Q: A phenylalanine sits amid tyrosines and acidic residues on a mostly helical face of the target, a DUF2293 domain-containing protein from Hyphomicrobiales. How should I judge nanobody mutants against this site?

Target: MATERQRAIDRAMRATTPRIPYLDAETVRSAARSRHLRTVGPDQAFWLAAIAHIRHSYTDYDQLRDEGYDRDAALYFILDAINDVLDRWGSTRRLDSYPEAESEDGVPPPSVRSLGA

Starting nanobody: EVQLVESGGGVVQPGGSLRLSCAASGFTFSDYSMYWYRQAAGIERELIAAILKDGKAYYVDSVKGRFTISRDNSENTMYLQMNSLRAEDTGLYYCARVRFGRRLGRRSADNIWGQGTLVTVSS

Predicted starting complex, target first:
């Protein structure tokens, strides 16, 4: 049974990423319903889940972290790759930067991140 | 044909400066983040600086404060201003167009490298 929140997540997905492939949509929908995203609105839950999914499935983020690049550097390096995926999914929204206050993976947020400069 | 050509390398004394250029052709330069790597003898190529398509820059600690990456999209050119050069900066410097993306059925291999320009820092 679809809840009102699940329907709101589905509406955000259709509006933001209308061409998202079926398997990616299932993954993002499931991730957006996770416990740690219940404290934010459904639009933001969708967005955070989508970005985290793209980061881990469609970029070299995890490999860069394993090679010793810090989180901020790895996030800078993959930004173009994330936006390429969003473009393929028909997104009207882009990820312009990783502001220090946003946590995209849903773990308790780190308090401060250096941009590497 | 997609091409990157580095220039500006040379011999310089410690404490000196050089400005490297990377001329790009065959693609829409302003759509890509660009990277400088260097390779010292006996060492693997290392990333030292990056500039995103919006102009934001990243540096590894060993060059931070001494090197400045920049780009001129109207000239299809990336630059590396190297100040306060040290002997350990000696090496072959490459510009690169690198994508850190993948997908199931991987993105086509489109990492593009220049031929490199040699920087020698010695007295």

A: Compare each with the reference, meaning the best design so far. Every structure and binding effect here is computed rather than measured. Numbering runs sequentially along each chain, not by an antibody scheme.

Q: The binder's Phe100, in CDR3, rests against target Leu64, Phe77 and Ile78 and shares a backbone hydrogen bond with Asp60. Does p.Phe100Leu make a better binder?

A: No, a worse one is predicted, with no reliable placement on the target. Leucine's shorter, branched side chain may fit this hydrophobic patch poorly.

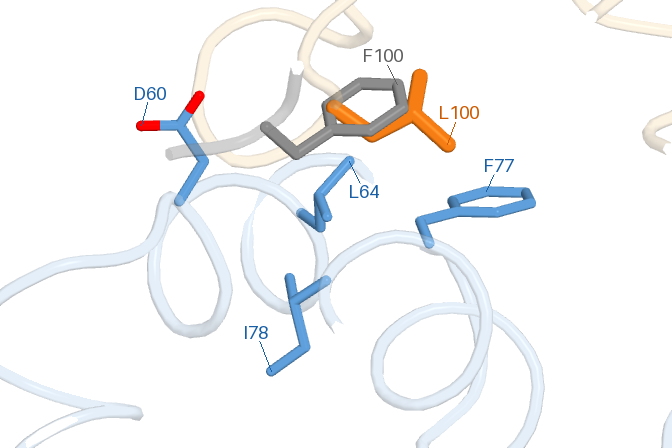
The p.Phe100Leu mutant is overlaid on the reference pose, with the old side chain gray, the new one orange, and target Asp60, Leu64, Phe77 and Ile78 blue. Dashes in these pictures mark polar contacts in a single prediction; the discussion ignores those that don't recur across predictions.

Q: If that same ring were replaced through p.Phe100Met, would binding suffer?

A: No, predicted binding actually improves, and this becomes the reference. Met100 touches only target Phe77, and the binder shifts. Its Gly101 takes over the backbone bond to Asp60, its Arg102 replaces Arg99 as the salt-bridge partner of Asp84, and its Arg103 escapes the like charge of target Arg88. Flexible, unbranched methionine probably allows a seating that leucine cannot.

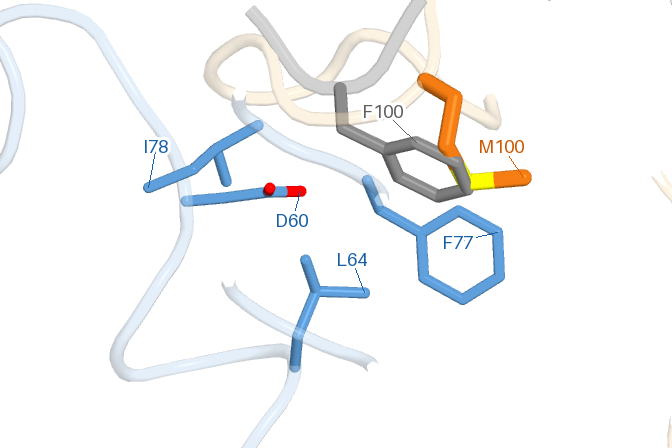
Here p.Phe100Met appears with target Asp60, Leu64, Phe77 and Ile78.

Q: Binder Lys53, in CDR2, now lies near another positive charge, target Arg94. Before I order p.Lys53Arg, does it hurt binding?

A: Yes, predicted binding suffers badly, and no dependable pose emerges. The bulkier guanidinium group may aggravate repulsion from Arg94.

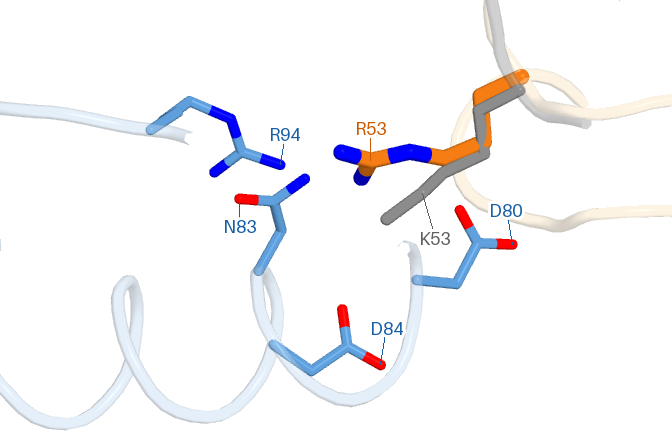
An overlay shows p.Lys53Arg near target Asp80, Asp84 and Arg94.

Q: Binder Gly101 holds target Asp60 backbone to backbone. Does p.Gly101Ala sacrifice binding strength?

A: Yes, much of the predicted strength goes, and the placement becomes uncertain. Even a methyl group may crowd this close approach or restrict the loop's shape.

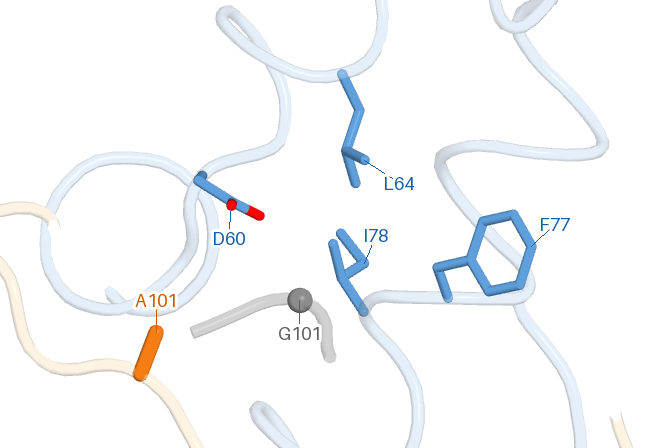
An overlay shows p.Gly101Ala beside target Asp60, Leu64, Phe77 and Ile78.

Q: Binder Ala50, in CDR2, meets target Tyr76 through packing and a backbone hydrogen bond. I'm curious whether p.Ala50Tyr leaves the target more firmly bound.

A: No, far less firmly in the prediction, which finds no convincing arrangement. There is probably no room for a ring where a methyl group fits.

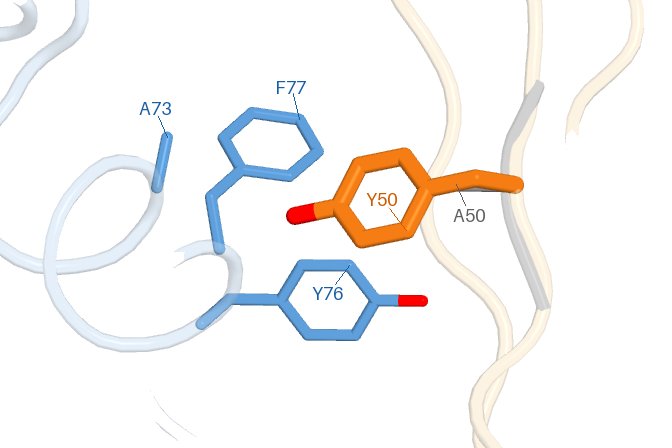
An overlay places p.Ala50Tyr by target Ala73, Tyr76 and Phe77.

Q: Binder Arg102, in CDR3, touches target Ala81 and forms a salt bridge with Asp84. Does p.Arg102Tyr make a better binder?

A: Yes, it is predicted to, and it becomes the reference. Tyr102 lies against target Asp80, Ala81 and Asp84, hydrogen bonding to Asp84 and the backbone of Asp80. A ring covering this helix seems worth more than the charge pair.

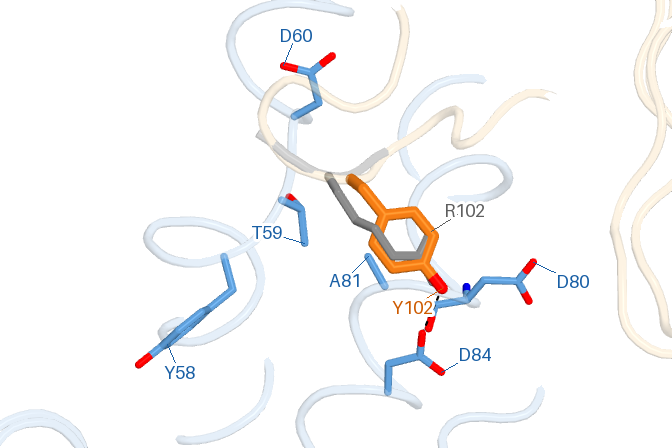
Here p.Arg102Tyr appears with target Asp80, Ala81 and Asp84.

Q: Binder Leu52, in CDR2, leans on target Tyr76. With p.Leu52Asn, would binding suffer?

A: No, it is expected to improve, so the substitution joins the reference. Asn52 keeps the packing and adds a backbone hydrogen bond to Tyr76, while binder Ala50 regains contact with that tyrosine. Asparagine may help the loop settle against it.

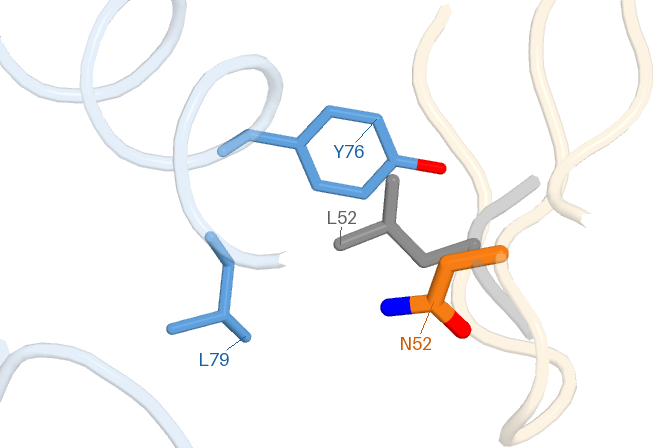
Target Tyr76 and Leu79 are drawn beside p.Leu52Asn.

Q: Binder Gly101 still has its backbone bond to target Asp60. Before p.Gly101Asp goes on my order sheet, does it hurt?

A: Yes, computed binding suffers greatly, with no trustworthy pose. Aspartate adds bulk and a negative charge near Asp60, and either could be responsible.

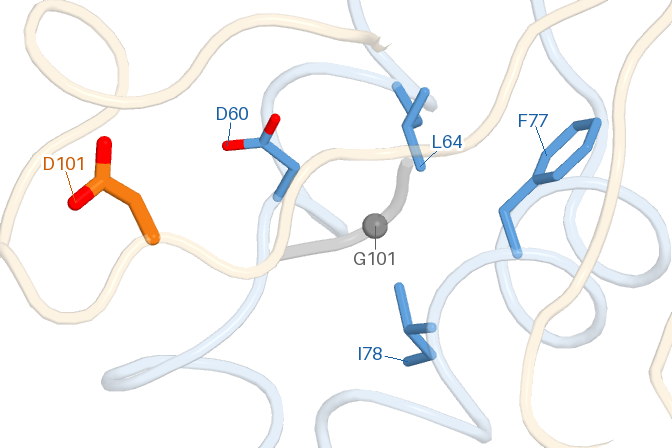
An overlay shows p.Gly101Asp with target Asp60, Leu64, Phe77 and Ile78.

Q: The binder's Tyr58, in CDR2, spans target Tyr69, Ala73, Tyr76 and Phe77. Does p.Tyr58Trp sacrifice strength?

A: No, predicted strength is roughly preserved, and the reference keeps tyrosine. Tryptophan touches the same residues, suggesting that either aromatic side chain can cover this patch.

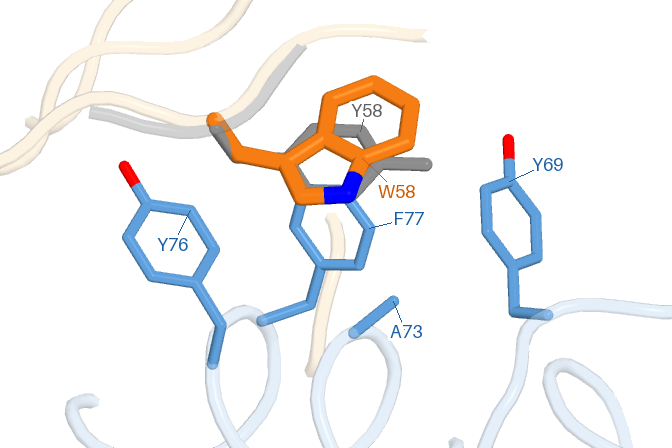
Here p.Tyr58Trp appears with target Tyr69, Ala73, Tyr76 and Phe77.

Q: In the current reference, binder Tyr102 simply packs against target Asp80, Ala81 and Asp84. Does reverting it with p.Tyr102Arg hold the target more firmly?

A: No, far less firmly by prediction. The pose is now unreliable, although arginine has defined contacts in earlier designs. Both directions of this swap favor tyrosine, probably for its packing.

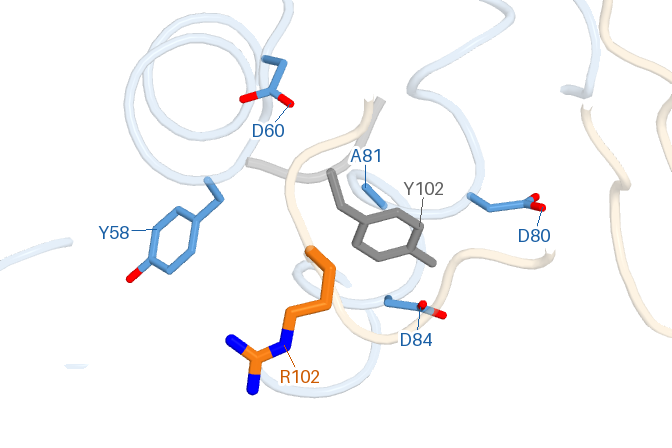
Target Asp80, Ala81 and Asp84 are drawn with p.Tyr102Arg.

Q: Binder Asn52 has both packing and a backbone hydrogen bond with target Tyr76. Does p.Asn52Thr improve the binder?

A: No, it is predicted to be worse. Threonine, like leucine, touches Tyr76 without that bond, so asparagine's advantage may lie in loop geometry more than polarity alone.

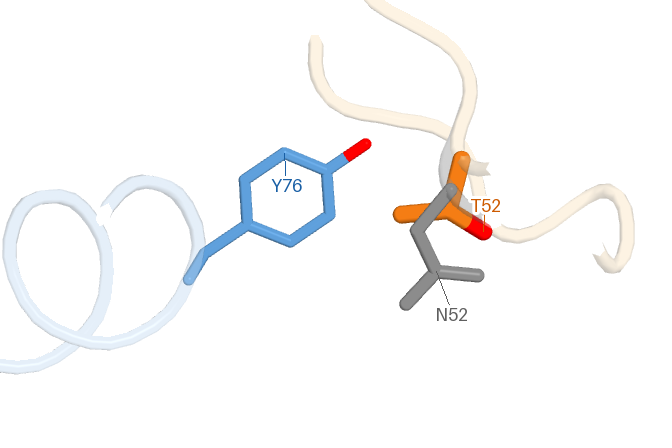
Here p.Asn52Thr appears beside target Tyr76.

Q: If p.Gly101Met were made, where the binder's backbone meets target Asp60, would binding suffer?

A: Yes, severely in the model, which cannot place the binder with confidence. An uncharged, flexible side chain fares badly too, pointing to limited space or a backbone shape that needs glycine.

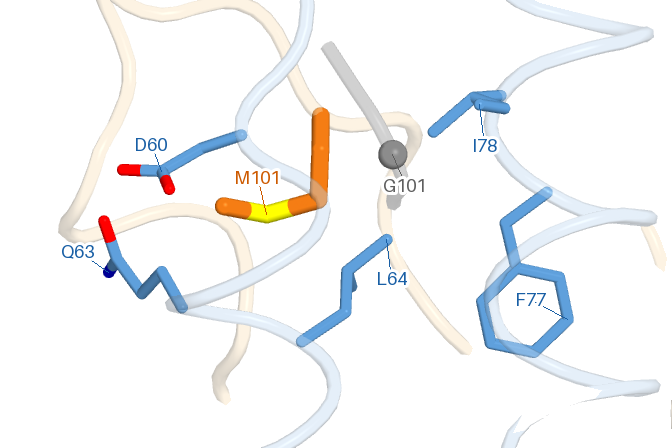
Target Asp60, Gln63, Leu64, Phe77 and Ile78 are drawn with p.Gly101Met.

Q: Binder Tyr35, in CDR1, sits against target Phe77. Before I order p.Tyr35Lys, does it hurt binding?

A: Yes, the predicted loss is large and the pose doubtful. Lysine presumably gives up aromatic packing while bringing a charge to a hydrophobic surface.

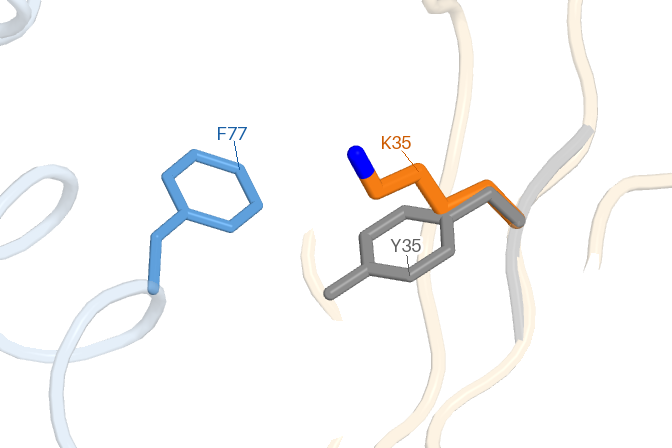
An overlay shows p.Tyr35Lys next to target Phe77.

Q: Binder Arg106, in CDR3, forms salt bridges with target Asp60 and Glu67. Does p.Arg106Lys sacrifice strength?

A: Yes, a great deal by prediction. Lysine keeps only the Glu67 bridge. Elsewhere, binder Lys53 loses its bridge to target Asp80, though binder Arg103 gains contact with the target's Tyr58. Arginine's longer reach and broad head probably let it span both acids.

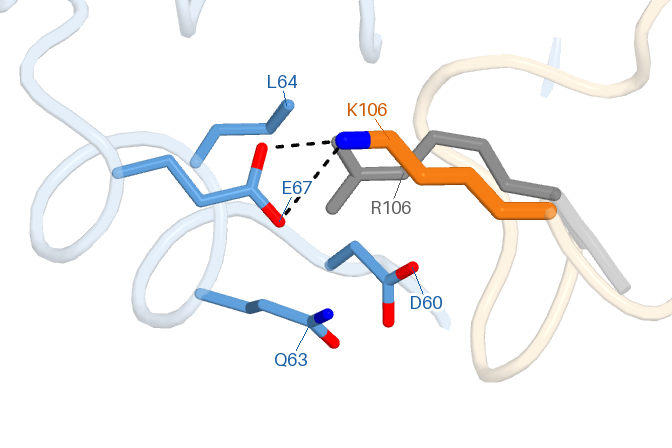
Here p.Arg106Lys appears with target Asp60, Gln63, Leu64 and Glu67.

Q: I wonder whether p.Gly101Leu, at the binder's backbone link to target Asp60, gives a firmer hold than the reference.

A: No, the modelled hold is far weaker, with no credible placement. Leucine likely meets the same limits of space or shape as alanine, aspartate and methionine.

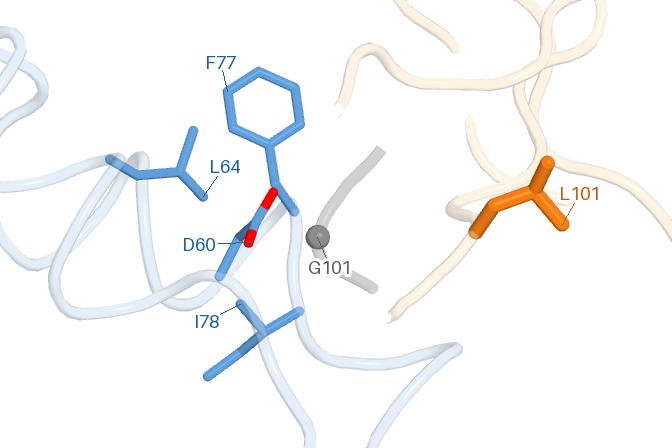
An overlay places p.Gly101Leu by target Asp60, Leu64, Phe77 and Ile78.

Q: The binder's Tyr58 still covers target Tyr69, Ala73, Tyr76 and Phe77. Does p.Tyr58Leu make a better binder?

A: No, a far worse one is predicted. Leucine misses Tyr76, the pose shifts, and binder Ser33 loses its hydrogen bond to target Asp80, while binder Arg103 picks up the target's Tyr58. Since tryptophan is tolerated, a broad aromatic face appears to matter.

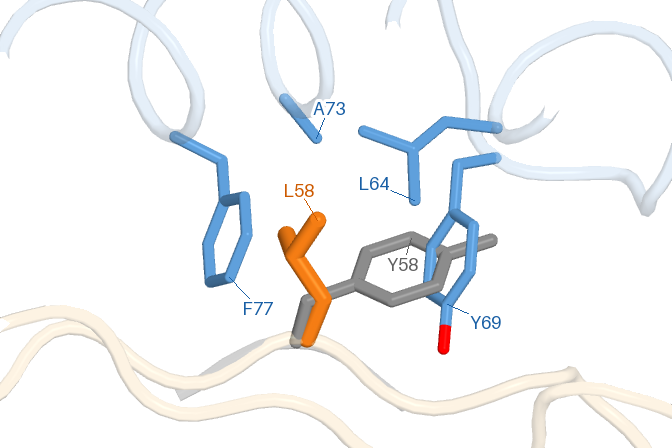
Target Leu64, Tyr69, Ala73 and Phe77 accompany p.Tyr58Leu, with the reference laid onto the mutant's pose.

Q: Which design ranks highest overall?

A: The one carrying p.Leu52Asn, p.Phe100Met and p.Arg102Tyr. Its predicted binding is far better than the start's, though confidence in its modelled interface is only moderate.

Its sequence: EVQLVESGGGVVQPGGSLRLSCAASGFTFSDYSMYWYRQAAGIERELIAAINKDGKAYYVDSVKGRFTISRDNSENTMYLQMNSLRAEDTGLYYCARVRMGYRLGRRSADNIWGQGTLVTVSS

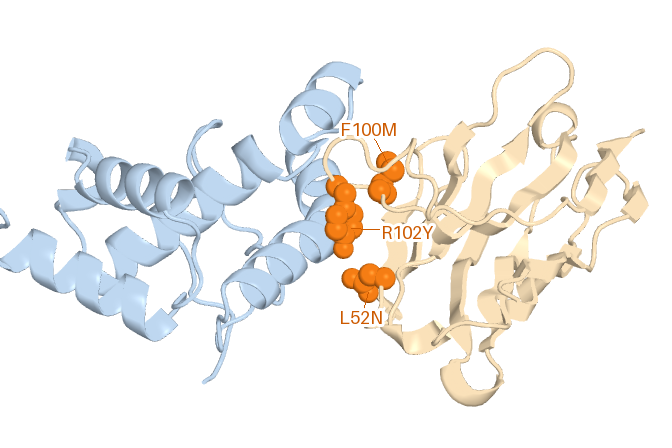
The whole complex has the target in pale blue, the binder in pale orange and the substituted side chains as orange spheres.

Q: What does this target want from a binder?

A: The predictions favor covering target Tyr76 and Phe77 with aromatic side chains at binder positions 35 and 58, a small alanine at 50, asparagine at 52 and flexible methionine at 100. Along the acidic part of the site, they favor binder Gly101 for its backbone bond to Asp60, Tyr102 against the helix from Asp80 to Asp84, Lys53 paired with Asp80, and Arg106 bridging Asp60 and Glu67.

They argue against giving binder position 101 a side chain, putting a ring at 50, or replacing the rings at 35 and 58 with lysine and leucine respectively. Keeping the charge does not appear to be enough either, since swapping lysine and arginine at 53 or 106 carries a large predicted cost.